The target is an AlpA family transcriptional regulator from Escherichia.

Target sequence: MQLLNQGKRLIRLPEVMLLTGRCRASIYKDINANVFPKPIKTGPRSVAWVEGEISDWIDNKIKERKV

Starting nanobody, numbered sequentially along the chain: EVQLVESGGGLVQAGDSLRLSCTASGRSISEFTTAWFRQAPGKEREFVSVIAELFGLTDYADSVRGRFSISADSAKNTVYLQMNSLKPEDTAVYYCAVDDNPDIDEALENPEDFHWGQGTQVTVSS

This is the structural model for those sequences.
């Protein structure tokens, strides 16, 4: 059943930071600047990121390095 | 760095309303999760309300839900706490605090990481 959710898995900030190499303050600032994926609300005080959107952001950064 | 100034506290009667303001300078409130906490005499500081406007998120402690309302005005760099139907048990020093952690639950679990205002006294008499 886990395979059915791979593209829509929700991940929390520690994993977002690990995958992107960015600190929490930079993530918050970049969301505000519309250059990083916004999280979705998962509860009254809970947010999470769609893993696929984080992956897409990384792919775009790789493309931007002009190789 | 960010500086916070709370205002709007005072002495009121039970059933009255007050609006607290938390004005930031140095950085925009849109860069932060902003929370109100309060501390009554002899008690530990407790969570009251939180706003992360970028995420469309507001939440409240159960003791104030339905009576308090949090909002933000980015043009004035100010977060408000509207307190209605005040009760004597709401008597406390109210603190505004901000954190640039986008994980709201984690931010609230680590209040030592917040930047704190000076506090404003709210006293509700019977």
């Amino acid at each position: 059943m886990q395979l059915l959710n791979q593209g829509k898995r929700l991940i929390r900030l520690p994993e977002v930071m690990l995958l992107t190499g960015r600190c929490r303050a930079s993530i918050y600032k970049d969301i505000n600047a519309n250059v990083f994926p916004k999280p979705i609300k998962t509860g009254p005080r809970s947010v999470a990121w769609v893993e696929g959107e984080i992956s897409d952001w990384i792919d775009n950064k790789i493309k931007e390095r002009k190789v | 760095e960010v500086q916070l100034v709370e205002s709007g506290g005072g002495l009121v009667q039970a059933g009255d309303s007050l609006r607290l303001s938390c004005t930031a300078s140095g950085r925009s409130i849109s860069e932060f999760t902003t929370a109100w906490f309060r501390q009554a005499p002899g008690k530990e500081r407790e969570f009251v309300s939180v706003i992360a406007e970028l995420f469309g998120l507001t939440d409240y402690a159960d003791s104030v839900r339905g009576r308090f309302s949090i909002s933000a005005d980015s043009a004035k760099n100010t977060v408000y706490l509207q307190m209605n139907s005040l009760k004597p048990e709401d008597t406390a020093v109210y603190y505004c605090a901000v954190d640039d952690n986008p994980d709201i639950d984690e931010a609230l679990e680590n209040p030592e990481d917040f930047h704190w205002g000076q506090g404003t006294q709210v006293t509700v008499s019977s």

All structures and binding outcomes here are computed predictions, not measurements.

The first round changes the binder's L to K at position 57 in CDR2 and D to N at position 100 in CDR3. L57 lies against target K41 and R45, while D100 forms a salt bridge with target R24 and touches A25. The predicted interface is far less stable, so the starting design remains the template, the best design so far. No reliable pose emerges. Adding a positive charge and removing a negative one probably suits this basic surface poorly, though the two effects cannot be separated.

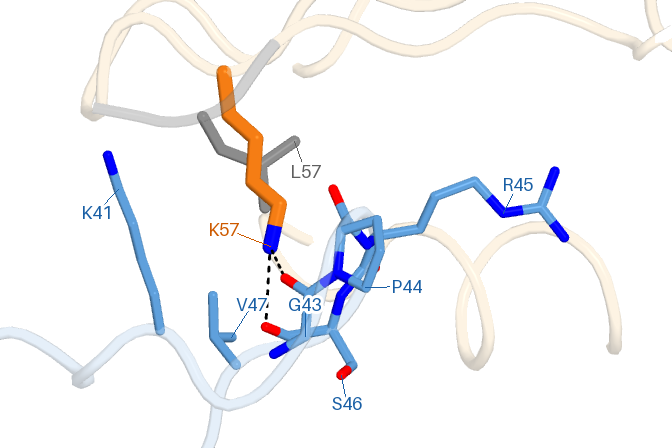
L to K at position 57, with the old side chain gray, the new one orange and target residues, including K41 and R45, blue. Each close-up shows one of several predicted models, with close polar atoms joined by dashes; the text follows the consensus of the predictions, so the two can differ.

Next is L to V at position 57 alone, shortening the side chain that rests on target K41 and R45. The thing to know about this change is that it greatly weakens the predicted interaction. The binder can no longer be placed with confidence. Valine is still hydrophobic, so leucine's reach or shape seems to matter for meeting the aliphatic stems of those two residues.

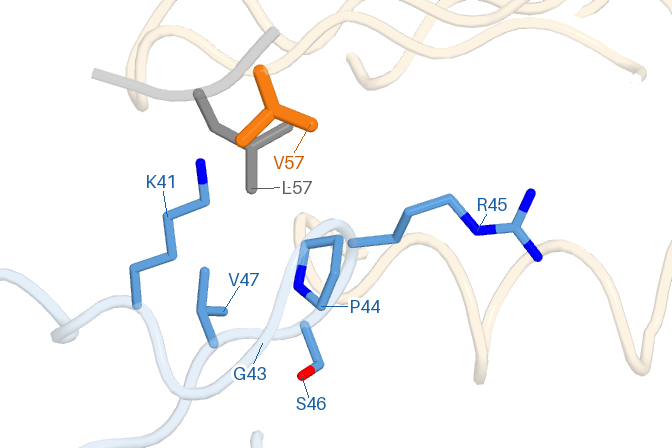
L to V at position 57, beside target K41, R45 and V47.

This round pairs L to T at position 57 with D to F at position 105. Both original residues touch target R45, and D105 in CDR3 also hydrogen bonds to its backbone and to target S46. Carrying these changes, the binder is predicted to bind far worse than the template, and its pose is unresolved. Threonine is short and beta-branched like valine, so it may share that problem, while phenylalanine removes an acid beside an arginine.

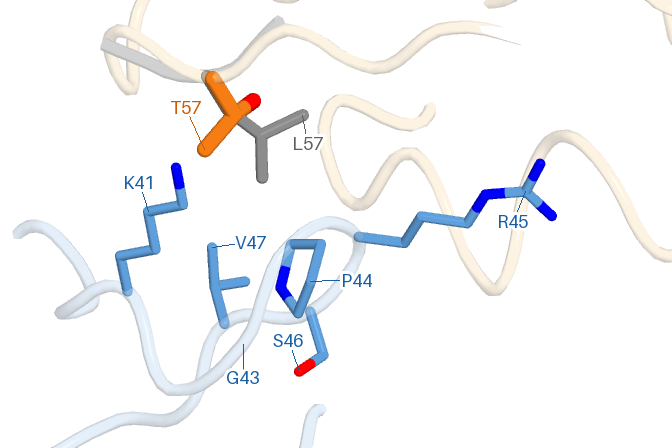
L to T at position 57, near target K41, R45 and S46.

Now take F to W at position 55 and D to S at position 103. F55 in CDR2 sits among target Y28, I31, P39 and V47, and D103 in CDR3 pairs with target R12 and touches L13. This variant is a much weaker predicted binder than the template, with no dependable pose. The larger ring might crowd the hydrophobic patch, and serine cannot replace a salt bridge.

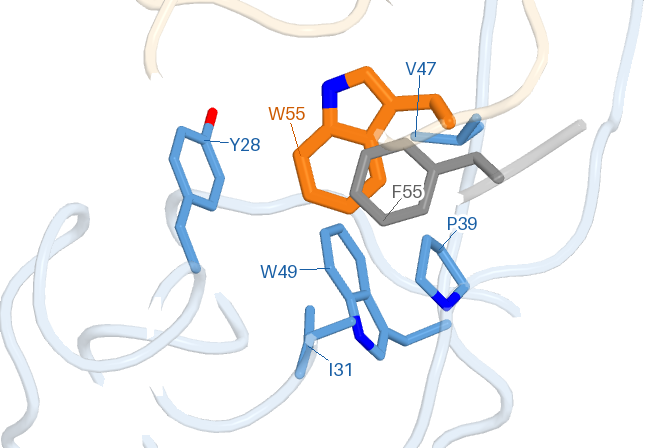
F to W at position 55, among target Y28, I31, P39, V47 and W49.

The next changes are F to K at position 32 in CDR1 and L to N at position 108 in CDR3. The backbone of F32 hydrogen bonds to target Y28, and L108 leans on target R45. Think of the pair as a downgrade to predicted binding. The new contacts are uncertain, but extra positive charge or lost hydrophobic cover for R45 could contribute.

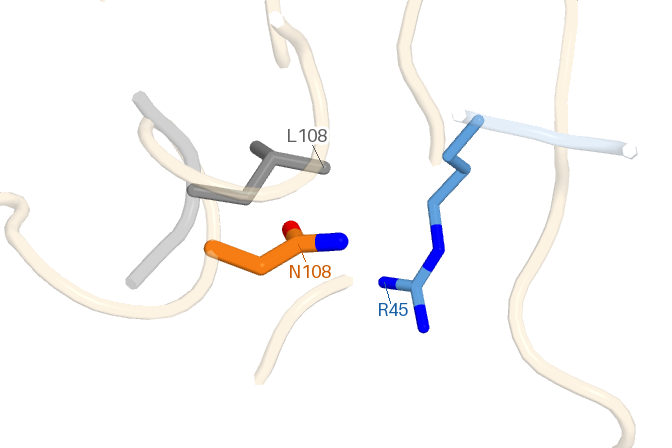
L to N at position 108 beside target R45, with the variant laid onto the template's pose.

Another round combines F to Y at position 55 with N to L at position 101. F55 occupies the patch around target I31 and V47, and N101 in CDR3 contacts target R24. Together they are expected to impair binding severely. With no trustworthy pose, one can only suggest that the hydroxyl is awkward in a nonpolar site, or that leucine is a poor partner for the arginine's charged end.

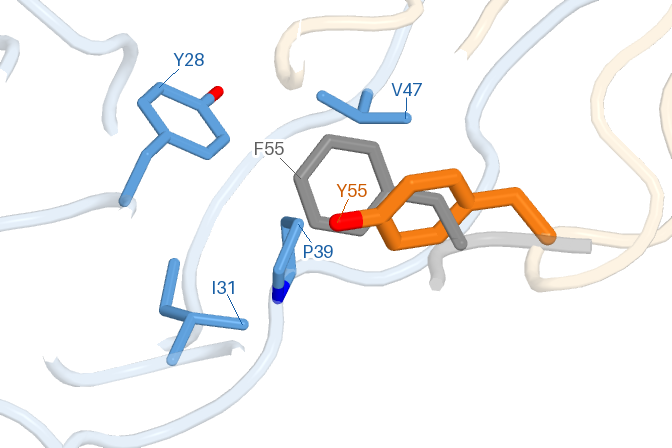
F to Y at position 55, among target Y28, I31, P39 and V47.

Then come S to T at position 28 in CDR1 and P to M at position 102 in CDR3. The binder's S28 has no consistent target contact, whereas P102 touches target L13, R24, Y28 and W49. The modelled interface is plausibly more stable, and this variant becomes the template.

M102 lies against target Y28 and hydrogen bonds to it through its backbone, while binder T28 still makes no steady contact. F55 now also reaches target W49, and L57 reaches target S46 and V47. In exchange, binder S30 loses its hydrogen bond to target N32, and binder F32 and T33 lose their backbone bonds to Y28. Replacing proline frees a backbone NH and may let the loops settle differently, although neither change is tested alone.

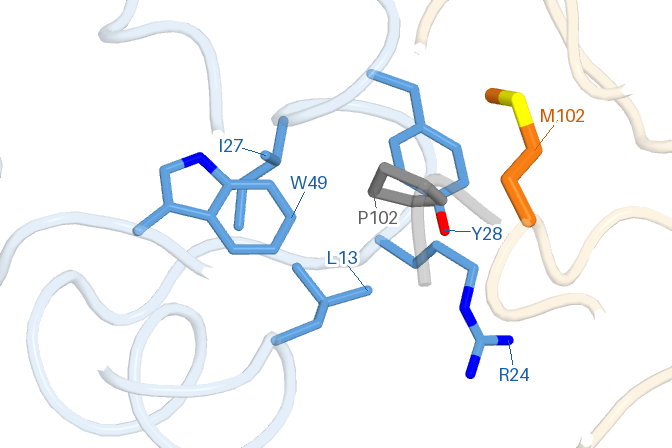
P to M at position 102, with target L13, R24, Y28 and W49.

On this template, F to W at position 55 is tried alone. The phenylalanine contacts target Y28, I31, P39, V47 and W49. The change weakens the predicted interaction. Tryptophan touches the same residues, but binder L57 loses target V47, which suggests that the larger ring fits at its neighbor's expense.

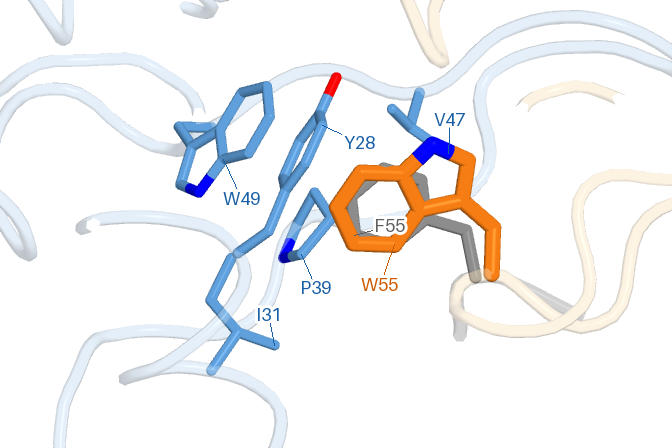
F to W at position 55, surrounded by target Y28, I31, P39, V47 and W49.

The following round makes D to K at position 59 in CDR2 and D to S at position 103. These aspartates form salt bridges with target R45 and R12, respectively. With both changes, the binder is expected to bind far worse than the template. No clear pose results, plausibly because both charge pairs are gone and a lysine would face R45.

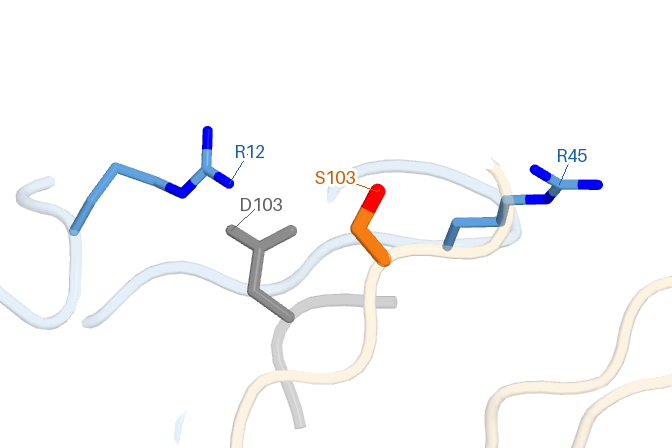
D to S at position 103 near target R12 and R45, with the variant laid onto the template's pose.

Next are T to D at position 58 and D to S at position 59, both in CDR2. T58 only grazes target P44, while D59 pairs with target R45. The variant is a weaker predicted binder than the template. S59 still touches R45 and hydrogen bonds to it, but D58 remains at the fringe by P44. An acid one position over apparently cannot stand in for the salt bridge.

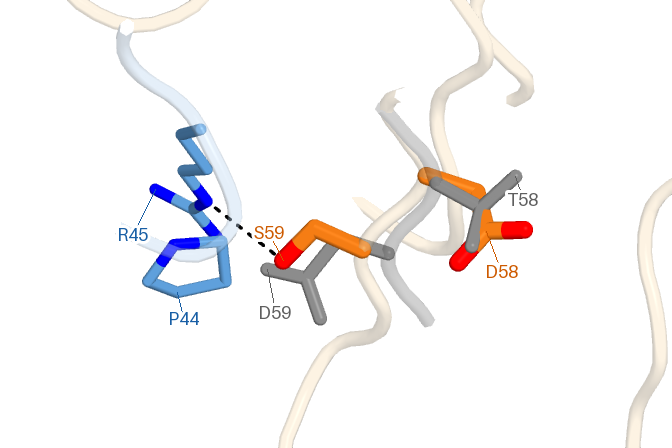
T to D at position 58 and D to S at position 59, beside target P44 and R45.

Now consider M to H at position 102, where methionine meets target Y28 through both packing and a backbone hydrogen bond. Count this as a downgrade to computed binding. Histidine keeps both interactions, binder N101 gains a hydrogen bond to Y28, and framework F47 gains contact with target R45. The contacts do not explain the result.

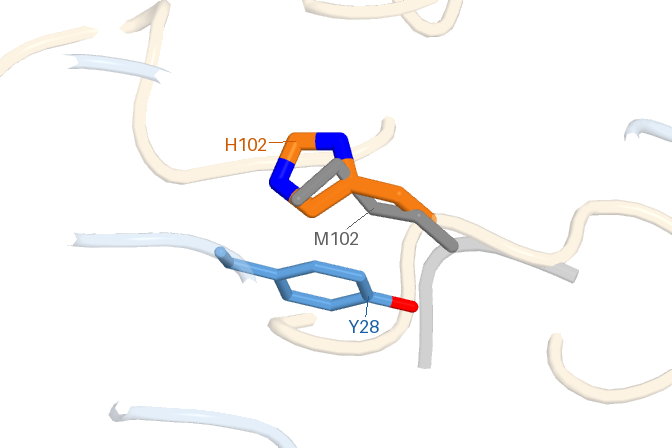
M to H at position 102, against target Y28.

This round changes D to N at position 103 and D to Q at position 105, whose acids pair with target R12 and R45 in the template. By the prediction, they probably impair binding a great deal. N103 only brushes the two arginines, Q105 holds R45 with a hydrogen bond and packing, and binder F55 loses target I31. Since amides retain polarity, the likely missing ingredient is negative charge.

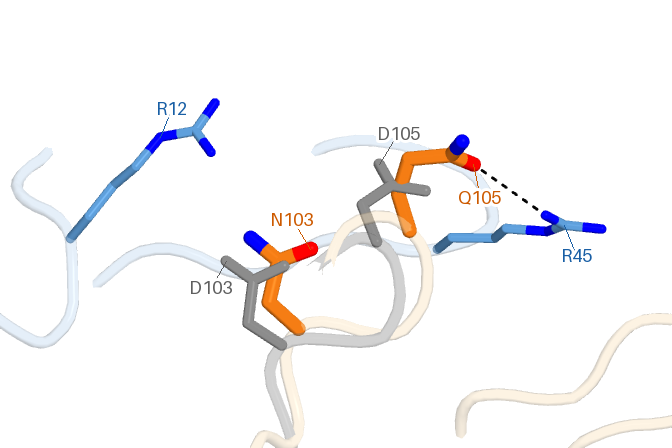
D to N at position 103 and D to Q at position 105, with target R12 and R45.

Also in CDR3, M to N at position 102 comes with I to W at position 104. M102 rests on target Y28 and I104 on target R45. The computed interface is far less stable and has no well-defined pose. Asparagine offers less nonpolar surface to the tyrosine and tryptophan may be too bulky, so either could be responsible.

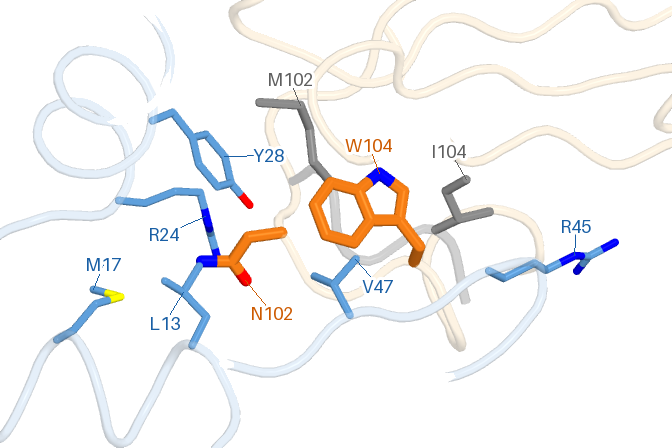
M to N at position 102 and I to W at position 104 near target Y28 and R45, with the variant laid onto the template's pose.

The next pair is D to E at position 100 and N to H at position 101. D100 now only skims target R24 and Y28, and N101 lies against R24. The thing to know here is that the predicted interaction weakens. E100 stays marginal, while H101 keeps the packing and adds a hydrogen bond to R24, so the contacts offer no clear reason.

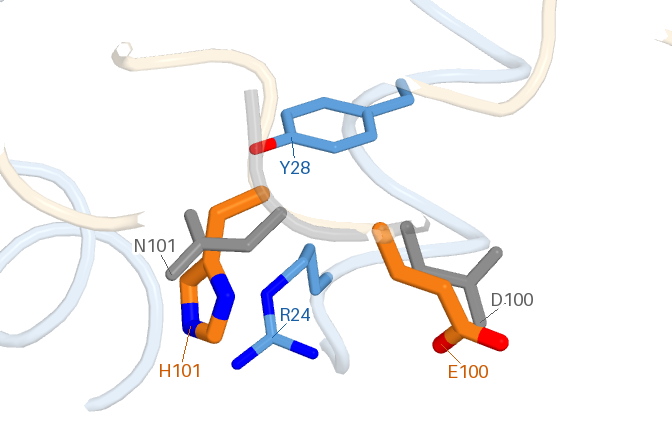
D to E at position 100 and N to H at position 101, near target R24 and Y28.

Then G to Q at position 56 joins D to S at position 103. G56 in CDR2 hydrogen bonds through its backbone to target K41, and D103 pairs with target R12. Carrying both, the binder is modelled to bind far worse than the template and cannot be placed reliably. The turn may need glycine's flexibility, but every variant with S103 has fared badly, always alongside another change, so the cause stays open.

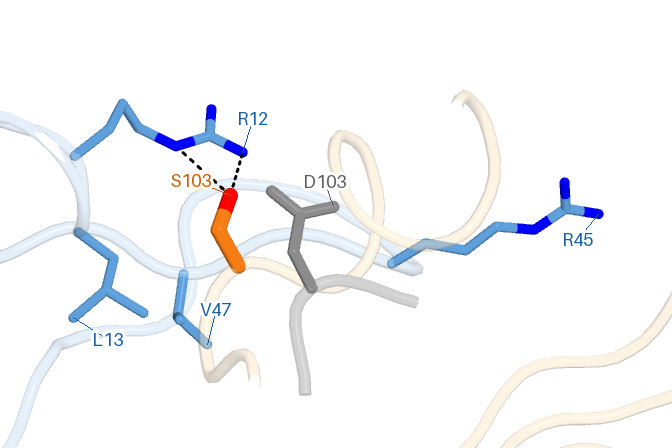
D to S at position 103, with target R12, L13, R45 and V47.

Another round brings D to H at position 99 and D to E at position 103, both in CDR3. In this template D99 has no lasting target contact, while D103 has its salt bridge to target R12. The variant is a stronger predicted binder and becomes the template. E103 keeps the bridge and adds a hydrogen bond to the backbone of target L13, and binder E106 also pairs with R12. The longer acid may reach this site more comfortably, though an indirect effect of H99, which makes no steady contact, cannot be excluded.

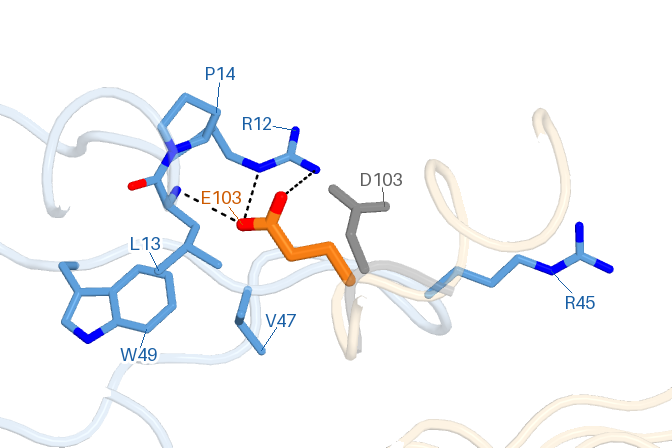
D to E at position 103, beside target R12, L13 and P14.

Next is S to L at position 30 in CDR1, where serine hardly reaches target N32. Think of this as an upgrade to predicted binding, and it is carried into the template. L30 packs against N32, and neighboring binder E31 now meets target K29. The added contact along this helix seems to outweigh losing the bridge from binder E106 to target R12 and a backbone hydrogen bond between binder I104 and target R45.

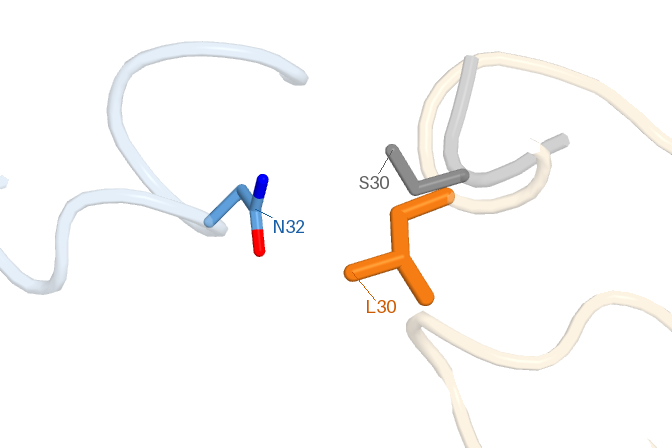
S to L at position 30, next to target N32.

Now take F to I at position 55 with T to R at position 58. F55 spans target Y28, I31, P39, V47 and W49, and T58 sits at the edge of target P44. These changes are predicted to impair binding sharply. I55 retains only P39 and V47, and R58 stays peripheral. Binder E103, I104 and D105 gain hydrogen bonds to the target backbone, but D105 loses its salt bridge with target R45. Isoleucine probably underfills the patch, and the extra positive charge may add to the cost.

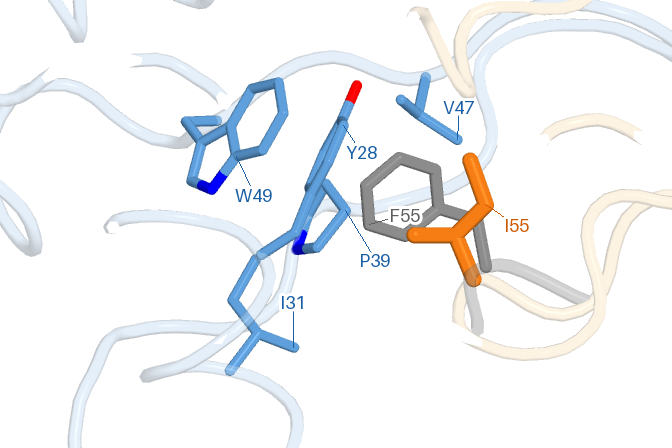
F to I at position 55, among target Y28, I31, P39, V47 and W49.

The best design overall carries S to T at position 28, S to L at position 30, D to H at position 99, P to M at position 102 and D to E at position 103. It is predicted to bind far better than the start, with a confidently modelled interface.

Final sequence: EVQLVESGGGLVQAGDSLRLSCTASGRTILEFTTAWFRQAPGKEREFVSVIAELFGLTDYADSVRGRFSISADSAKNTVYLQMNSLKPEDTAVYYCAVHDNMEIDEALENPEDFHWGQGTQVTVSS

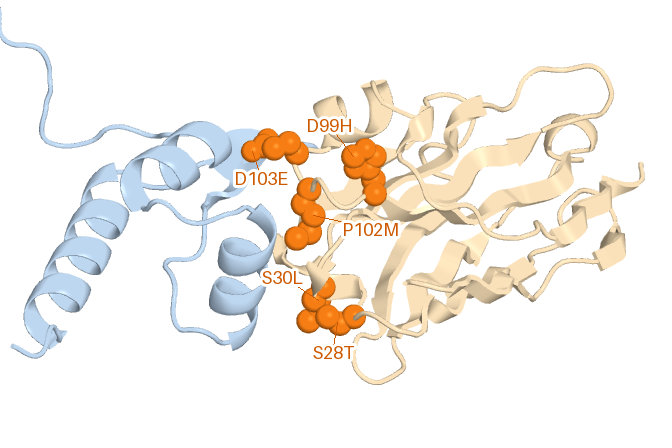
The whole final complex, with the target pale blue, the binder pale orange and side chains that differ from the start as orange spheres.

The predictions favor a binder with a closely fitted hydrophobic CDR2. L54 and F55 cover the surface around target Y28 and I31, G56 bonds through its backbone to target K41, and L57 stretches along target K41, R45, S46 and V47. Phenylalanine beats tryptophan at 55 and leucine beats valine at 57 in single changes. So does methionine over histidine at 102, against target Y28, and leucine over serine at 30, against target N32.

Around that core, the predictions favor acids placed directly at the target's arginines: D59 and D105 for R45, which binder I104 also covers, and E103 for R12. They disfavor variants that neutralize or shift those acids, add lysine or arginine near this basic face, or put short branched residues at 55 or 57. An extra hydrogen bond is no guarantee of improvement, so preserve the packing and these salt bridges first.